# Shaping a minibinder for CbiX

The target is CbiX, a cobalamin biosynthesis protein from Methylomonas. Its site is a largely helical surface with an adjoining loop, where small and nonpolar side chains lie among charged ones.

Target sequence: MNTHLLLVAHGSRLEQANDEIRRLADTLAIGSRYAGVACAFLEIAEPSISDGLRRQIAAGARRIVVLPYFLAAGRHVGIDIPAQVEGMRCQAPEVEILIAEHLGSAAAMRPVLLDLAFDCLGELS

Starting binder, 84 residues: SPMTEEEFREFLRKIIQYFVEISGGGESSERQEEALIKGIRRYFRRFKRRRGESEEITEEESRELIRFIHEALRELREEYRRRQ

Backbone model:
């Protein structure tokens, strides 16, 4: 598959939080069908979403899936990310850029949350 | 829930703002401007659908969208260059 992923997070002044996102992108790349996996940040941290997209395009990406690492569909998911992506689509119309559903909308979120809670109880025993 | 007309204009302006920022405030090719108009028309059809309206874009609506885009491009390019 000649598709790239761009994992998008909000960005934090706490660099350890940004490093968690960077490591997560590296993990997603392992054994994947995707030609490249990178991360980008809406604010504060580098790269910005447009720089992340630009780097993947420069690396030869013809299809990019933007993957919002957000739990709730707030203004960032509903407005800010779509607007930035559309700006890039129009500047590079030869590249197909898709926006996946945000993390918090995944059906798997329910069992993940319940497992986390249950695992905490197991630590007490 | 559907956007108001004002919220929708603000969203379109954000698209154009990022379009300008990505280009460094420079001129766009005809292909890029055509893609911008096409993308904004797609969002306008979506906006109308979510309000329960016909997705058909009238000639008058098309002219107003193009005028809005050209005015916003002019304003946002000038603003970007002033910040440099």
């Amino acid at each position: 598959m000649n598709t790239h992923l761009l994992l998008v997070a909000h960005g934090s002044r706490l660099e350890q939080a940004n490093d968690e996102i960077r490591r997560l992108a590296d993990t997603l790349a392992i054994g994947s069908r995707y030609a490249g996996v990178a991360c980008a940040f809406l604010e504060i941290a580098e790269p910005s979403i447009s720089d992340g997209l630009r780097r993947q395009i420069a690396a030869g990406a013809r299809r990019i899936v933007v993957l919002p690492y957000f739990l709730a569909a707030g203004r960032h998911v509903g407005i800010d990310i779509p607007a930035q992506v559309e700006g890039m689509r129009c500047q590079a119309p030869e590249v197909e850029i898709l926006i996946a559903e945000h993390l918090g909308s995944a059906a798997a979120m329910r069992p993940v949350l319940l497992d986390l809670a249950f695992d905490c109880l197991g630590e007490l025993s | 829930s559907p956007m108001t007309e004002e919220e929708f204009r603000e969203f379109l302006r954000k698209i154009i703002q990022y379009f300008v920022e990505i280009s460094g405030g420079g001129e766009s090719s005809e292909r890029q401007e055509e893609a911008l108009i096409k993308g904004i028309r797609r969002y306008f059809r979506r906006f109308k659908r979510r309000r329960g309206e016909s997705e058909e874009i009238t000639e008058e609506e098309s002219r107003e969208l193009i005028r809005f885009i050209h005015e916003a491009l002019r304003e946002l390019r000038e603003e970007y260059r002033r910040r440099q």

All structures and binding outcomes here come from computation rather than measurement. Each variant makes replacements in the parent sequence, meaning the best binder so far.

## Where the first two helices meet the target

Q: I can only afford variants predicted to improve binding. Does Tyr18Asn with Arg50Ala qualify?

A: It doesn't; predicted binding drops sharply. Tyr18, on the binder's first helix, rests against target Ala83 and Gln84, while the shorter asparagine here reaches only Gln84. The salt bridge from binder Lys14 to target Asp80 also disappears. Binder position 50, on the second helix, has no lasting target contact either way. The lost contacts may explain the drop, but neither replacement is tested alone.

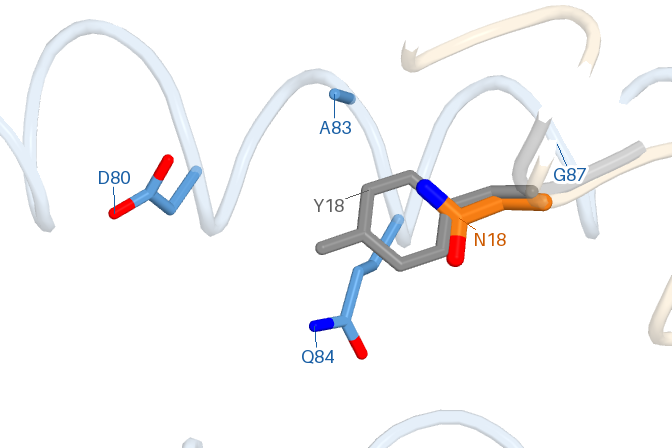
Tyr18Asn near target Asp80, Ala83 and Gln84, with the old side chain gray, the new one orange and target residues blue. Here and below, any dashes link polar atoms that lie close in one sampled model; only those that persist from model to model count as bonds in the text.

Q: Is combining Tyr18Gln, Ile22Tyr and Arg31Tyr harmful or helpful?

A: Very harmful, according to the prediction. In the parent, binder Ile22 nestles against target Gly87, Met88 and Gln91 and makes a backbone hydrogen bond to Arg54. Binder Arg31, on the second helix, leans on target Pro93. The variant cannot be placed reliably, so crowding by a tyrosine ring is only a guess.

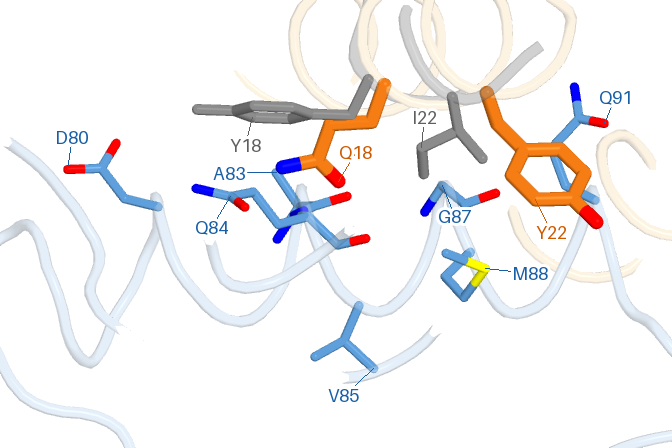
Ile22Tyr and Tyr18Gln laid onto the parent's pose, near target Gln84, Gly87, Met88 and Gln91.

Q: Where does the variant with Ile15Thr, Ser23Ala and Ala35Glu land relative to the parent sequence?

A: Far below it in predicted binding. Binder Ile15 originally lies against target Ala83 and Glu86, binder Ser23 grazes target Gln91, and binder Ala35 meets target Cys90 and Pro93. No dependable arrangement emerges for the variant. Making two nonpolar contact residues polar or charged is plausibly costly, since such groups resist leaving water.

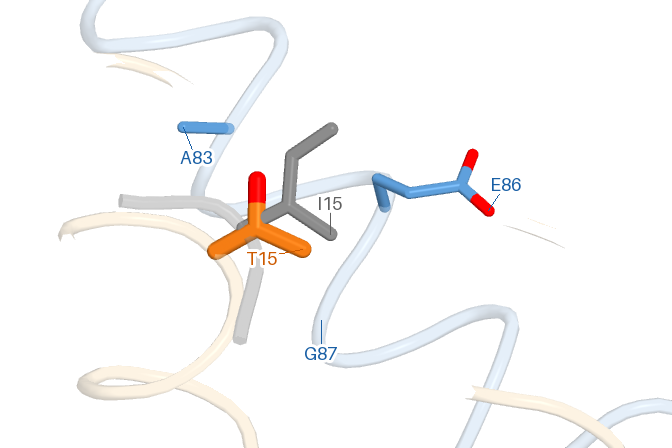
Ile15Thr beside target Ala83, Glu86 and Gly87.

Q: Following Phe19Leu, how does the binder compare with its parent?

A: It is predicted to bind far worse. Phe19, on the binder's first helix, presses against target Cys90 and Gln91, with a backbone hydrogen bond to the latter. With leucine, the binder's placement becomes uncertain. Leucine is also hydrophobic, so this lone replacement suggests that the ring's size and flat shape matter.

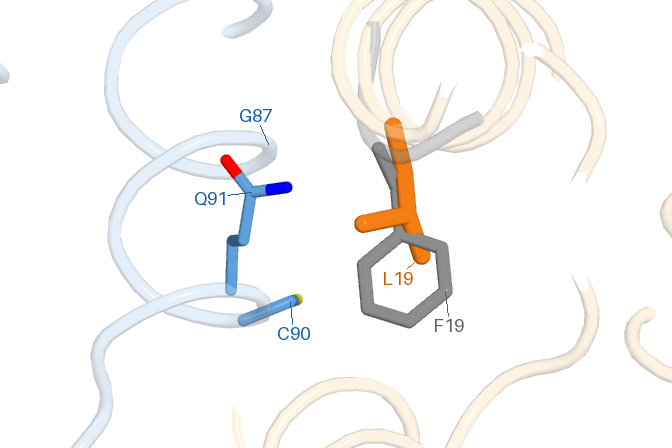
Phe19Leu beside target Gly87, Cys90 and Gln91.

Q: If only predicted gains earn a place, does Ser28Thr with Ala35Ile qualify?

A: It doesn't; computed binding falls steeply. Binder Ser28, in a loop, only brushes target Gln91, whereas binder Ala35 sits against target Cys90 and Pro93. Branched isoleucine may not fit there, but the variant yields no trustworthy complex, and the loop replacement could contribute.

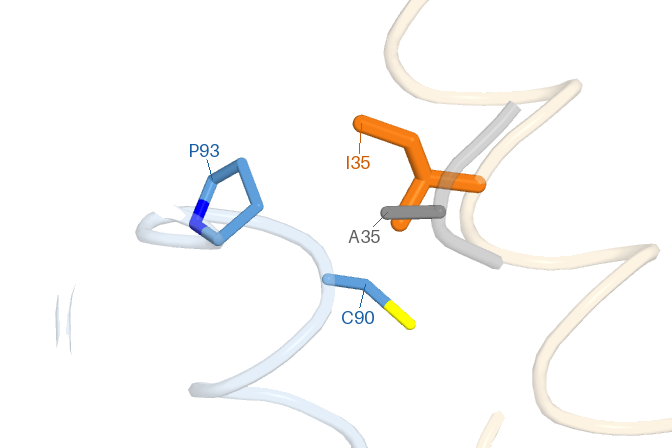
Ala35Ile beside target Cys90 and Pro93.

Q: Is Lys14Leu with Phe19Ile harmful or helpful?

A: Strongly harmful, the modelling suggests. In the parent, binder Lys14 touches target Ile79 and pairs with Asp80, but also sits near the target's like-charged Arg75. Leucine removes that charge, and isoleucine removes the ring at binder position 19. The new contacts are uncertain, though the result echoes Phe19Leu.

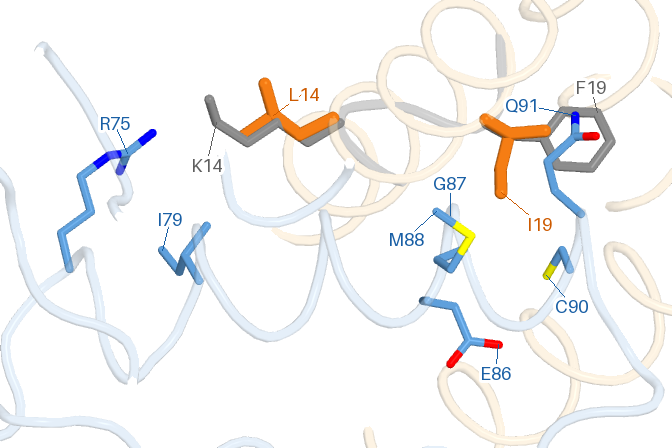
Lys14Leu and Phe19Ile laid onto the parent's pose, near target Arg75, Ile79, Cys90 and Gln91.

Q: Where does Tyr18Gln with Phe19Asn land against the parent?

A: Far below it, by prediction. Neighboring binder rings that cover target Ala83, Gln84, Cys90 and Gln91 become smaller polar amides, and no convincing fit is found. Lost packing is a likely cause, particularly at binder position 19.

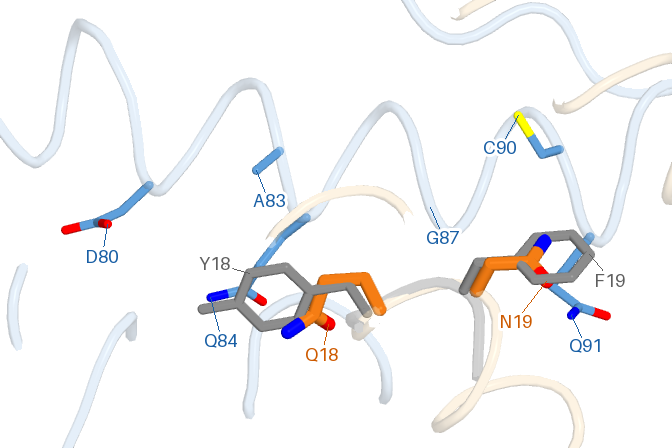
Tyr18Gln and Phe19Asn laid onto the parent's pose, near target Ala83, Gln84, Cys90 and Gln91.

Q: After Tyr18Met, Phe19Asn and Leu36Val, how does binding compare?

A: It is expected to be much weaker than the parent's. Methionine keeps a sizeable side chain at binder position 18, but the Phe19 ring is again gone. Valine also shortens binder Leu36, which touches target Cys90 from the second helix. Poorer coverage of that cysteine is plausible, although the bound arrangement is unresolved.

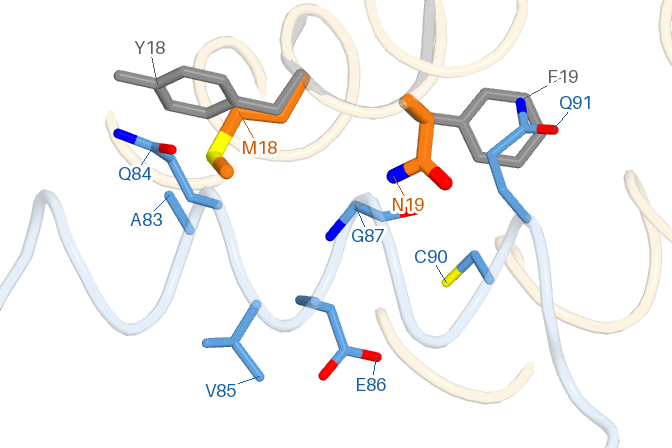
Tyr18Met and Phe19Asn laid onto the parent's pose, near target Ala83, Gln84, Cys90 and Gln91.

Q: My budget covers only predicted improvements. Do Lys14Tyr, Ile15Leu and Ala35Met together qualify?

A: They don't; modelled binding goes far down. Tyrosine cannot form the salt bridge to target Asp80, leucine changes the shape facing target Ala83 and Glu86, and methionine adds bulk by target Cys90 and Pro93. With no reliable structure, these effects cannot be separated.

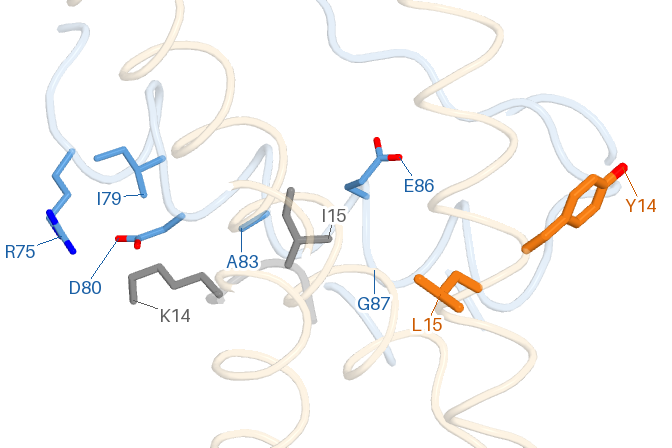
Lys14Tyr and Ile15Leu laid onto the parent's pose, near target Ile79, Asp80, Ala83 and Glu86.

## The third helix and the first helix's contact face

Q: Is Leu76Asn harmful or helpful?

A: Neither, apparently; predicted binding is about level. Binder position 76 lies on the third helix, where neither side chain keeps a contact with the target. The starting design remains the parent sequence.

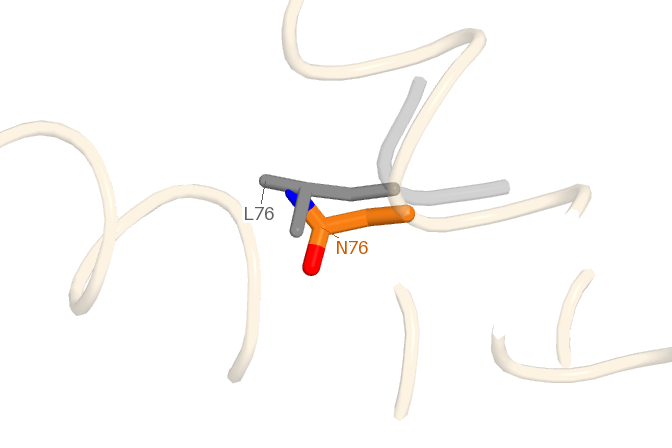
Leu76Asn, with no target residue close enough to draw.

Q: Where does Lys14Leu with Tyr18Asn land relative to the parent?

A: Above it in predicted binding, so both replacements carry forward. Binder Leu14 gives up target Ile79 and Asp80, settles against Ala83, and no longer holds a positive charge near Arg75. Binder Asn18 retains both target Ala83 and Gln84, and binder Arg31 gains contact with target Glu94.

Nonpolar packing and relief from repulsion may outweigh the salt bridge. Each replacement also appears in an earlier, much poorer variant, so a combination's result need not apply to its members.

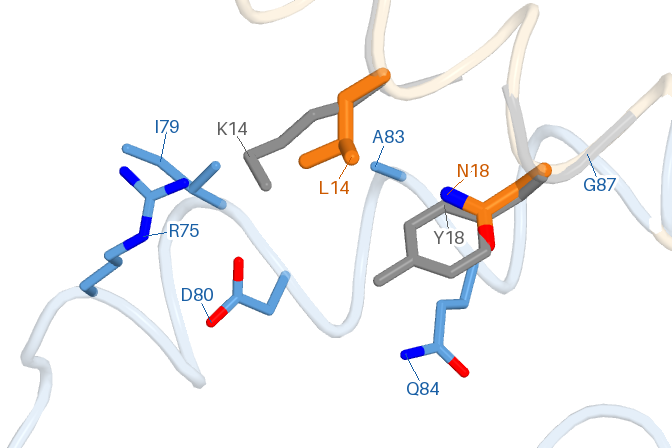
Lys14Leu and Tyr18Asn near target Arg75, Asp80, Ala83 and Gln84.

## The rim and beyond

Q: Following Ser23Gly, how does the binder compare with its parent?

A: It is predicted to bind better and becomes the parent sequence. Serine and glycine at this first-helix position both just skim target Gln91, so contacts do not explain the gain. Glycine's backbone freedom might ease the nearby turn.

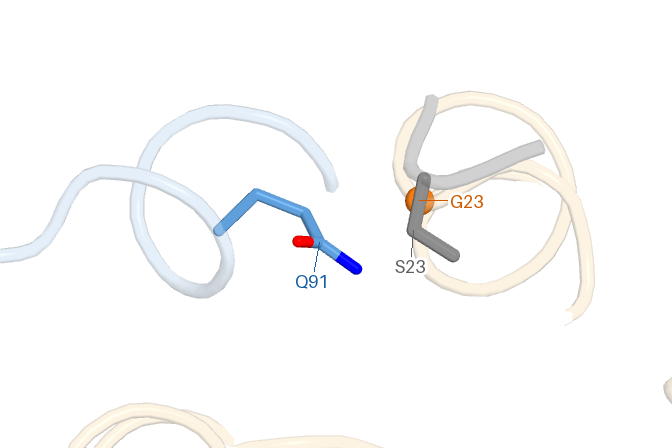
Ser23Gly beside target Gln91.

Q: Paying only for predicted gains, should I take Gly26Lys, Ser29Thr and Glu53Leu together?

A: Yes; computed binding goes up, and all three join the parent sequence. These binder loop positions make no persistent target contact before or after. The cause is unclear, and no single replacement can take the credit.

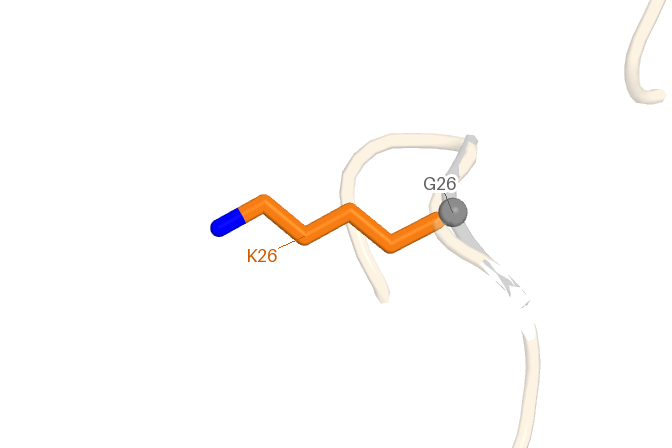
Gly26Lys, with no target residue near enough to show.

Q: Is Glu71Arg harmful or helpful?

A: Very harmful, going by the prediction. Neither side chain at this position on the binder's third helix steadily engages the target, so contacts offer no explanation. Reversing the charge might disturb the binder's own fold or overall electrostatics.

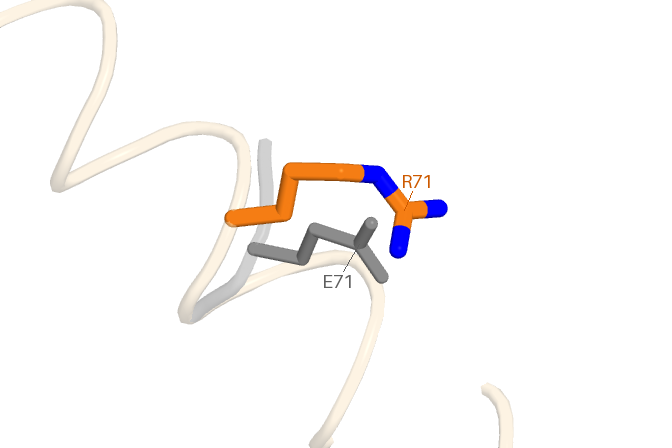
Glu71Arg, with the old binder laid onto the new pose and no target residue close enough to draw.

## Around the target's Asp80 and Glu86

Q: Where does Leu14Arg land relative to the parent sequence?

A: Below it, as modelled. Binder Arg14 trades leucine's contact with target Ala83 for a salt bridge to Asp80, and binder Asn18 gains a hydrogen bond to the backbone of target Ala83. These polar links seem not to repay the lost packing, perhaps because water competes for them.

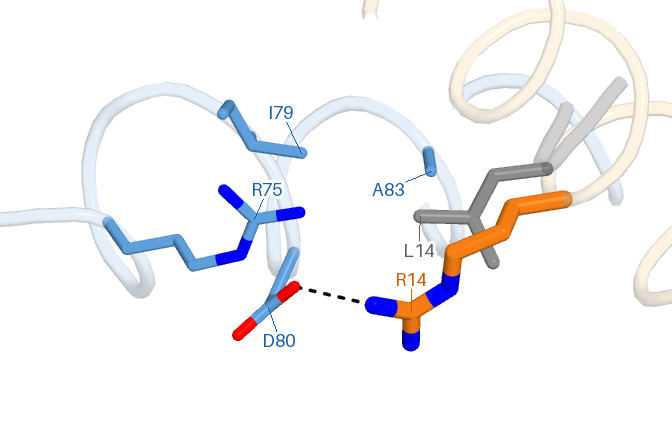
Leu14Arg near target Arg75, Ile79, Asp80 and Ala83.

Q: Following Leu14Arg, Lys26Gly and Gly39Ser, how does binding compare?

A: It is predicted to be far worse than the parent's. Binder Arg14 again leaves target Ala83 for Asp80, this time close to the positive Arg75. Binder position 26 still has no regular target contact. Where binder Gly39 hardly reaches target Glu86, serine presses against it and forms a hydrogen bond, and binder Tyr43 gains one to it too. However, binder Asn18 loses target Ala83, and binder Arg31 loses target Glu94. Added hydrogen bonds apparently do not compensate, though the blame cannot be divided.

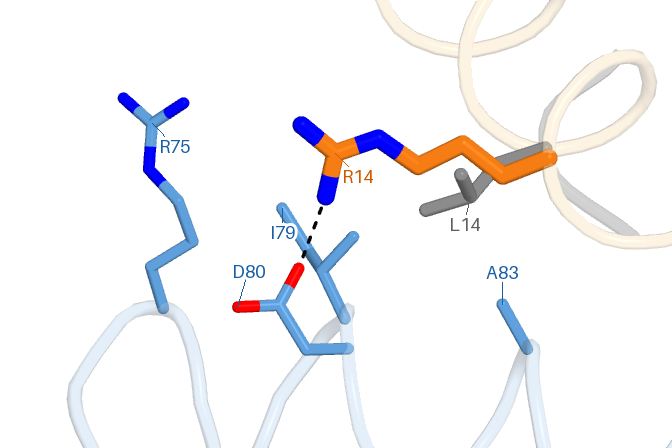
Leu14Arg beside target Arg75, Ile79, Asp80 and Ala83.

## The whole interface

The best design carries Lys14Leu, Tyr18Asn, Ser23Gly, Gly26Lys, Ser29Thr and Glu53Leu. It is predicted to bind far better than the start, with a confidently modelled interface.

Final sequence: SPMTEEEFREFLRLIIQNFVEIGGGKESTERQEEALIKGIRRYFRRFKRRRGLSEEITEEESRELIRFIHEALRELREEYRRRQ

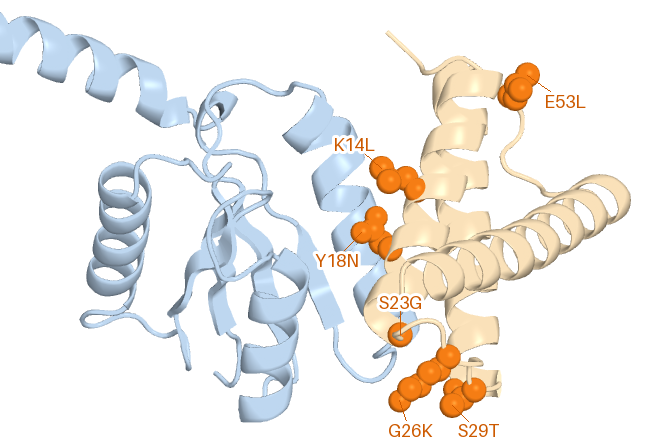
The final complex, with the target pale blue, the binder pale orange and side chains that differ from the start as orange spheres.

The predictions favor a mostly nonpolar strip along the target helix. Binder Met3, Phe11, Leu14 and Ile15 together cover target Ile79, Pro82, Ala83 and Glu86. Binder Phe19, Ile22, Ala35 and Leu36 cover target Gly87, Met88, Cys90 and Gln91. Polar partners complete the interface: binder Gln32 hydrogen-bonds to target Gln91, and binder Arg42 pairs with target Glu86, though neither is varied.

On the binder, the clearest predicted preferences are phenylalanine over leucine at 19, leucine over arginine at 14, glycine over serine at 23, and glutamate over arginine at 71. Asparagine suits position 18 alongside Leu14, and the three loop replacements are favored as a set. Keeping Ile15, Ile22 and a small Ala35 looks prudent, on evidence from combinations only. The predictions argue against removing the ring that meets target Cys90, trading nonpolar packing for a salt bridge to target Asp80, or assuming that residues outside the interface are free to change.